Mutations in an antibody Fv against a DUF6471 domain-containing protein

Target, the DUF6471 domain-containing protein from Phyllobacteriaceae (residues unprefixed): MATRKDNPVNVEYETRAKNLLKGELKRKGVTYAQLAEKLAAMDIHETERNLNNKISRGGFSAAFLLQCLNAIGSENLHLR

Starting Fv (heavy chain H:, light chain L:, each numbered sequentially): VH: DVQLQESGPGLVKPSQSLSLTCTVTGYSIAGLFLHNWIRQFPGNELEWMGYINFNGQTSYNPSLKSRISITRDTSKNQFFLQLNPVTTEDTATYYCARLNFDTLLFDYWGQGTLVTVSA VL: DIKMTQSPSLMSASPGEKVTMTCSASSSLLSNYWYQQKPRSSPKPWIYLTSNLASGVPARFSGSGSGTSYSLTISSMEAEDAATYYCQQNSSSPKTFGAGTKLEIK

In silico complex, binder last:
Amino acid sequence: MATRKDNPVNVEYETRAKNLLKGELKRKGVTYAQLAEKLAAMDIHETERNLNNKISRGGFSAAFLLQCLNAIGSENLHLR
Amino acid sequence: DVQLQESGPGLVKPSQSLSLTCTVTGYSIAGLFLHNWIRQFPGNELEWMGYINFNGQTSYNPSLKSRISITRDTSKNQFFLQLNPVTTEDTATYYCARLNFDTLLFDYWGQGTLVTVSA
Amino acid sequence: DIKMTQSPSLMSASPGEKVTMTCSASSSLLSNYWYQQKPRSSPKPWIYLTSNLASGVPARFSGSGSGTSYSLTISSMEAEDAATYYCQQNSSSPKTFGAGTKLEIK
């Protein structure tokens, strides 16, 4: 039984997910503080610290990714 | 040109249902916005009633409990308010308004429609 | 609910005077928002994210604040600025407005 830390494919995908969301935030010019307020306006309550932690780990849910992308106005995501 | 316009009956009897329509032109209500109902009482107090989001999910002011329903018809580019049952305390001017995620403002409002609840 | 308390409820100013009105929140906000409303009109967006002017708002307006304390300032009053100003928050559900500050020209 492998943990998340012992599976290099999981770590690779967590890193890719992190970089993808951070890249989109940078492209839109949205800080974590601004993201927190945009999410709060749609009843999704995350502290700036929790956002930073979740995004930095890259193990966030697909639902969280979609919430963030919608809050910053991103309708397209390029996987390559 | 962006426009929101409220329509519906201006007079409703207590214990009946209030139904309003917001007709939207100039953009699609399926876009990344929140579509809100806001009312203004005779003393000028503003109350946010609720929204329907771009996925059709709703959020309601707890003060309205289970009396409120917000729905939409994206093919007609309209969204709707139902408040049931009403009392004379629901007499107000009702606005529909769009919340823009770039600014987090209610950036466009309808002109408002006065609804009087009277026996 | 976050209660938004505006002060004063009513004020007057002569042309050219500096005007400051305040908005106090019962809990800390991420930011606040202001709307201008004139009689027989719907509210108009005025200030967003505490300090940014909405489109078409004259440069004599400014907003400031943080936490629970916010203000709207007019550096030099003009007759067209007579209106009611509402503060508003999106930090917590339900979204809430202040009771308004009515500003009259003297």

All structures and mutation effects described here were predicted by computation, not measured.

1. The first design was H:N55F + L:L30F + L:L49N. L:L30 in CDR-L1 had rested against target E37, while H:N55 grazed N70 and L:L49 grazed E37. The mutations were predicted to make a tighter binder, which became the running best. L:F30 covered both A36 and E37, L:N49 brushed Q34, H:F55 had no steady partner, and H:F101 gained A71. The ring at L:30 may have covered the target helix better, though no mutation could be credited alone.

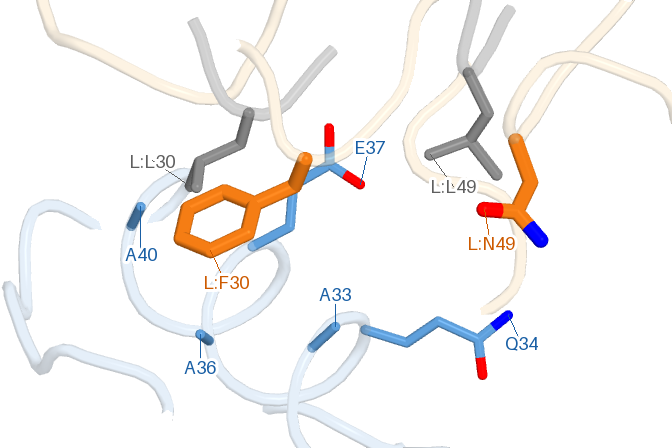
L:L30F + L:L49N near Q34, A36 and E37, with old side chains gray, new ones orange and target residues blue. Throughout, dashed lines are the polar contacts of just the one model drawn; some don't hold up in repeat predictions, and the text doesn't count them.

2. H:F54A + H:T103G + L:S31Y replaced a ring packed against N70, a threonine skimming K38 and a serine hydrogen-bonded to E37. Relative to the running best, the set was predicted to be detrimental to binding and was dropped. Neither shortened residue held a contact, and H:L32 lost G73. L:Y31 lay against Q34 and E37, and L:K95 against A41, but this packing probably could not repay the lost ring and hydrogen bond.

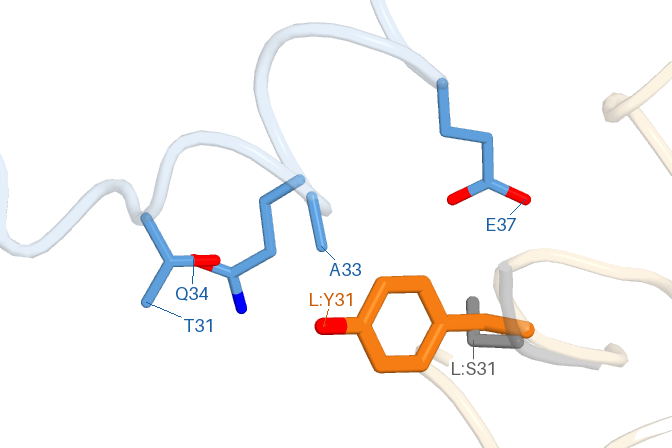
L:S31Y beside target Q34 and E37.

3. L:F30Y + L:N49T altered the ring over A36 and E37 and the asparagine brushing Q34. For predicted binding, the pair was inconsequential and was not kept. Both replacements made the same contacts as before, suggesting that their hydroxyls added little.

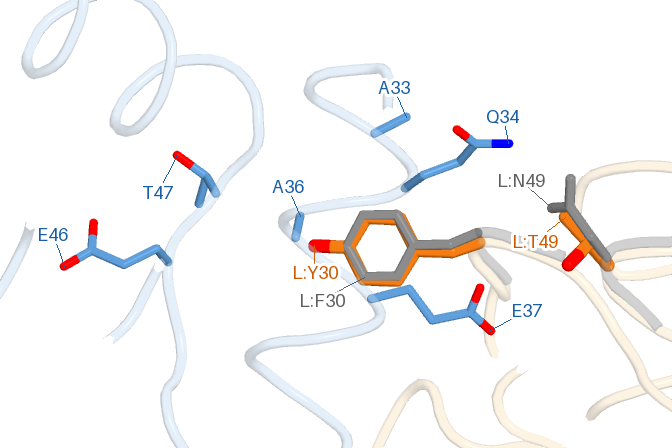
L:F30Y + L:N49T near target Q34, A36 and E37.

4. H:F101V + H:L104A + L:N90Y changed both CDR3 loops. H:F101 had packed against M42 and A71, with a backbone hydrogen bond to K38. H:L104 had covered E37, K38 and A41, and L:N90 had lightly touched E37, A40 and A41. The mutations severely compromised predicted affinity and were discarded. The complex could not be modelled reliably, so the new contacts were unknown. Lost hydrophobic bulk and crowding by tyrosine were both possible causes.

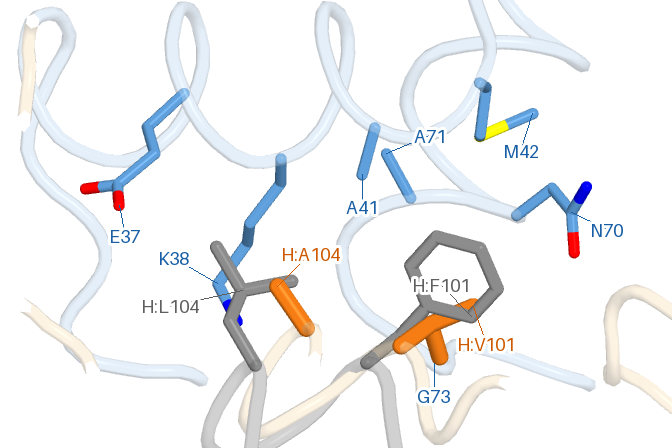
H:F101V + H:L104A with target E37, K38, A41, M42 and A71.

5. H:N53F + H:L99F placed rings at CDR-H2 and CDR-H3 positions that had lacked steady target contacts. Modelled in complex, the variant was seemingly a stronger binder and became the running best. H:F53 settled against M42 and N70, and H:F99 against A41. H:Y51 gained packing with D43 and L:K95 with A41, while H:L104 lost A41 and L:S31 lost its bond to E37. The rings plausibly buried more nonpolar surface around A41 and M42.

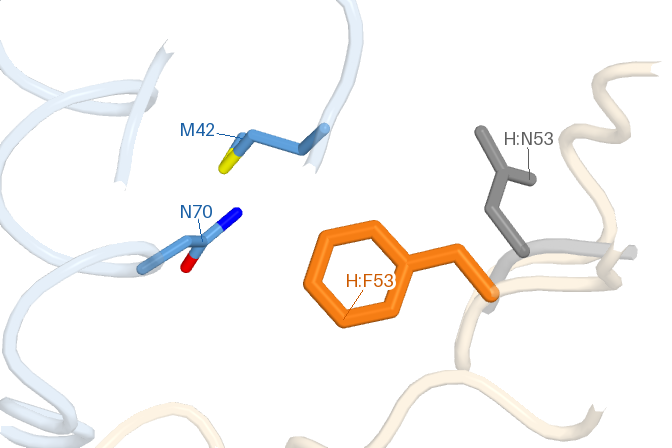
H:N53F beside target M42 and N70.

6. H:G31S + H:F53Y + L:F30L changed a glycine with no steady partner, the ring on M42 and N70, and the ring on A36 and E37. The prediction was a looser binder than the running best, which stood. H:Y53 only grazed its partners, H:S31 found none, and L:L30 kept both, while H:F101 added packing against K38. A hydroxyl may have fitted poorly beside M42, though the other mutations could have contributed.

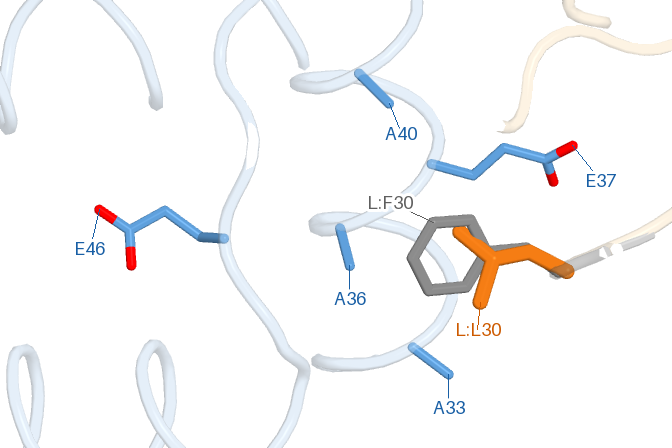
L:F30L beside target A36 and E37.

7. L:N49L restored the starting leucine in CDR-L2, where asparagine had brushed Q34. It was computed to be neutral for binding and was not retained. Leucine skimmed E37 instead, so the position seemed too peripheral for polarity to matter.

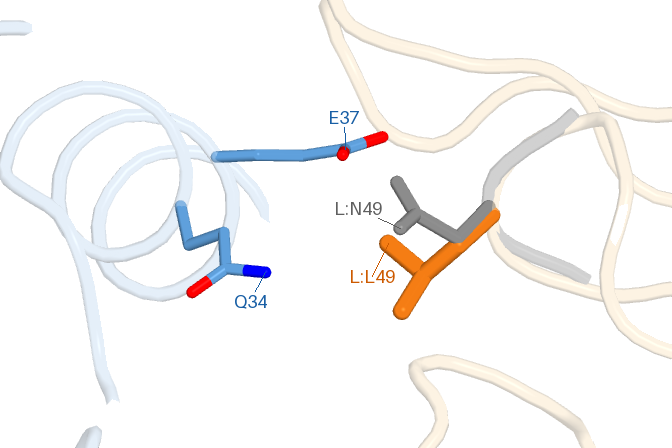
L:N49L near target Q34 and E37.

8. L:F30Y, now alone, added a hydroxyl to the ring lying on A36 and E37. For modelled binding it was inconsequential, and phenylalanine stayed. Tyrosine covered the same residues, presumably through the ring the two share.

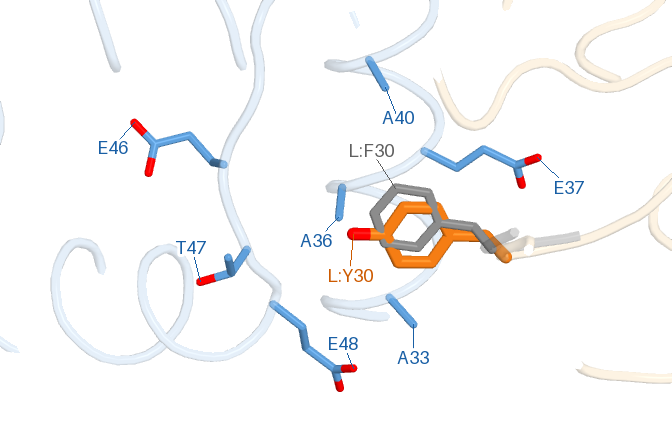
L:F30Y with target A36, E37 and A40.

9. H:L34I swapped a CDR-H1 leucine that only just reached A41 for its isomer. The mutation sharply compromised predicted affinity and was rejected. H:I34 held no steady contact, H:L32 lost N70 and G73, and H:Y51 stopped packing against M42. The faint original contact could not explain so large an effect. Branching closer to the backbone may have displaced the neighbouring loops.

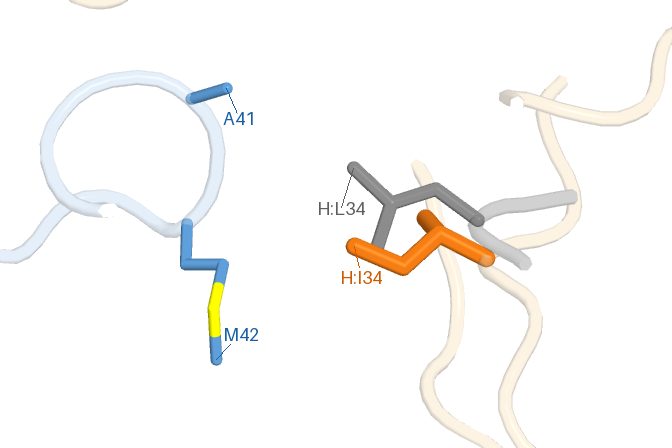
H:L34I near target A41 and M42.

10. H:D102E lengthened a CDR-H3 residue whose backbone was hydrogen-bonded to K38. The modelled variant was seemingly no different as a binder and was left behind. Glutamate kept the bond, as might be expected of an interaction made through the main chain.

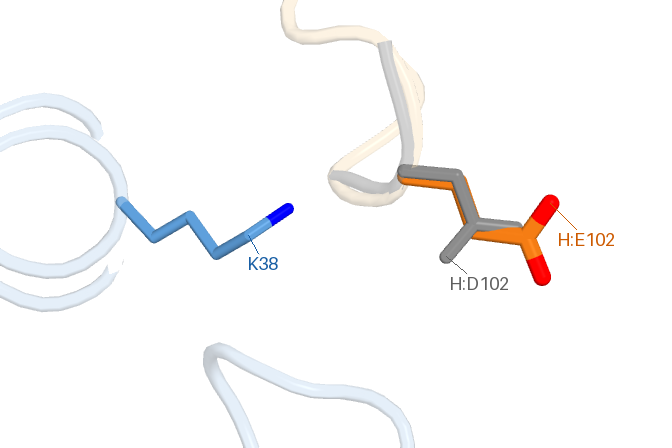
H:D102E beside target K38.

11. L:Y33F removed the hydroxyl from a CDR-L1 tyrosine that had both packed against E37 and hydrogen-bonded to it. It was predicted to make a tighter binder and became the running best. L:F33 merely grazed E37, but H:L32 gained packing with S74, H:F54 with E75 and H:F101 with K38. H:D102 lost its bond to K38, and L:K95 its packing against A41. Releasing a polar tether may have let the heavy chain seat more closely.

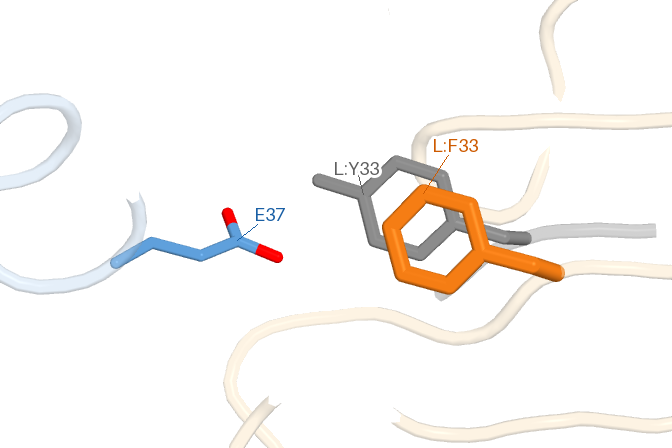
L:Y33F beside target E37.

12. H:F54H + L:S31Y + L:S93N replaced the ring on N70 and E75 and two serines hydrogen-bonded to E37 and D43, respectively. The set was predicted to be highly detrimental relative to the running best and was dropped. H:H54 scarcely reached N70, and H:L32 lost S74. L:Y31 bonded to E37 through its backbone and, with L:F33, packed against it, while L:N93 bonded to and packed against D43. As in design 2, losing H:F54 was a plausible cause, but both designs also carried L:S31Y.

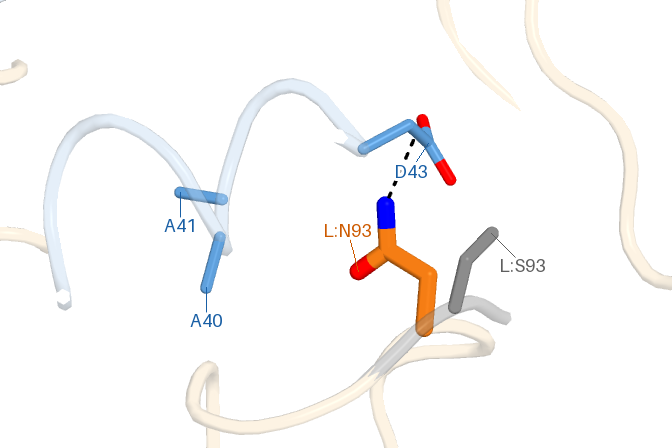
L:S93N near target A40, A41 and D43.

13. H:L104G removed the CDR-H3 side chain lying against E37 and K38. For predicted binding it was harmful, so leucine stayed. Glycine made no steady contact, and the heavy-chain packing gained in design 11 disappeared, although the earlier contacts of H:D102, L:F33 and L:K95 returned. Leucine probably covered the aliphatic stems of these charged target residues, and glycine may also have loosened the loop.

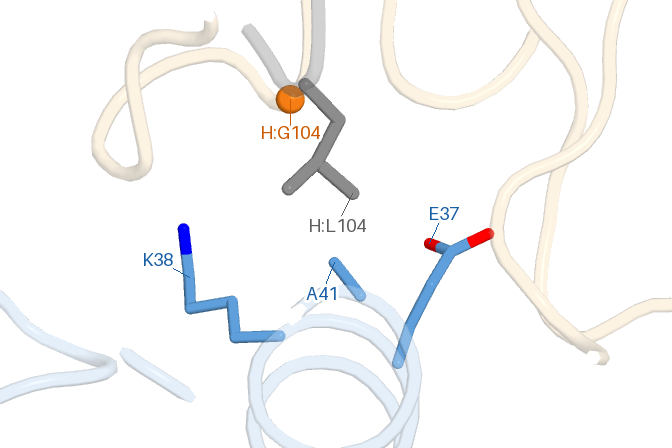
H:L104G with target E37, K38 and A41.

14. H:S59K + H:F99L changed a serine hydrogen-bonded to D43 and reverted the ring on A41. The mutations greatly compromised computed affinity and were discarded. H:K59 formed a salt bridge with D43, but H:L99 lost A41, H:L32 lost G73 and S74, and H:F53 lost N70. Regained contacts at H:D102 and L:F33 did not compensate. The long lysine, the missing ring or both may have shifted the heavy chain.

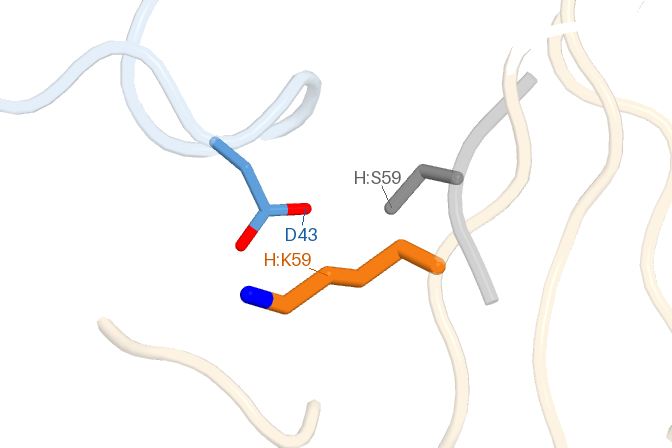
H:S59K beside target D43.

15. H:L32I + H:F53N + H:S59R altered the leucine spanning N70, G73, S74 and E75, the ring on M42 and N70, and the serine bonded to D43. Modelled with the target, the variant was seemingly a weaker binder and was not kept. H:R59 made a salt bridge with D43, and L:S93 packed there, but H:Y51 lost its bond to that residue. H:I32 kept only G73 and E75, H:N53 had no steady partner, and H:F54 and H:F101 lost some packing. Charge pairing again seemed unable to offset a poorer fit.

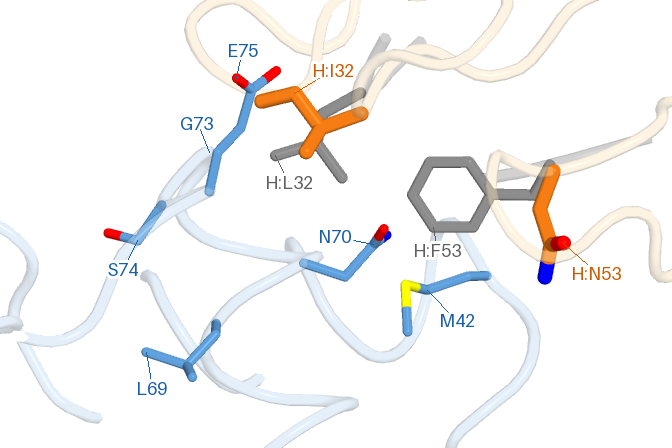
H:L32I + H:F53N near target M42, N70, G73, S74 and E75.

Design 11 was the best overall, with a confidently modelled interface and far better predicted binding than the start. It carried H:N53F + H:N55F + H:L99F + L:L30F + L:Y33F + L:L49N.

Final sequence: VH: DVQLQESGPGLVKPSQSLSLTCTVTGYSIAGLFLHNWIRQFPGNELEWMGYIFFFGQTSYNPSLKSRISITRDTSKNQFFLQLNPVTTEDTATYYCARFNFDTLLFDYWGQGTLVTVSA VL: DIKMTQSPSLMSASPGEKVTMTCSASSSLFSNFWYQQKPRSSPKPWIYNTSNLASGVPARFSGSGSGTSYSLTISSMEAEDAATYYCQQNSSSPKTFGAGTKLEIK

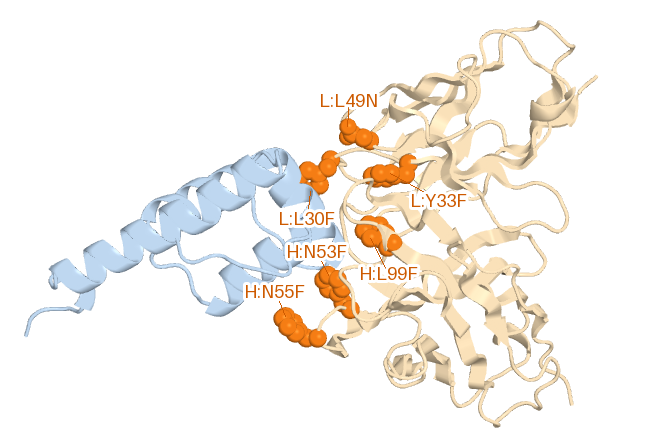
The final complex, with the target pale blue, the binder pale orange and side chains that differ from the start as orange spheres.

The predictions favored broad hydrophobic cover from the heavy chain: phenylalanines at H:53, H:54, H:99 and H:101 around target A41, M42, N70 and A71, and leucine at H:32 along the G73 to E75 loop. Support for these came from contacts and combined mutations. Single mutations favored leucine over glycine at H:104, against E37 and K38, leucine over isoleucine at H:34, and phenylalanine over tyrosine at L:33. Either of those rings served at L:30, while L:49 and H:102 tolerated the substitutions tried.

The favored polar contacts were hydrogen bonds, from H:Y51, H:S59 and L:S93 to D43, from L:S31 to E37, and from H:Y51 and L:K95 to the target backbone at M42 and A41. The predictions argued against shrinking the heavy chain's hydrophobic side chains or making its CDR-H2 phenylalanines more polar. Long basic residues at H:59 and tyrosine at L:31 appeared only in designs predicted to be weaker, though neither change was tested alone.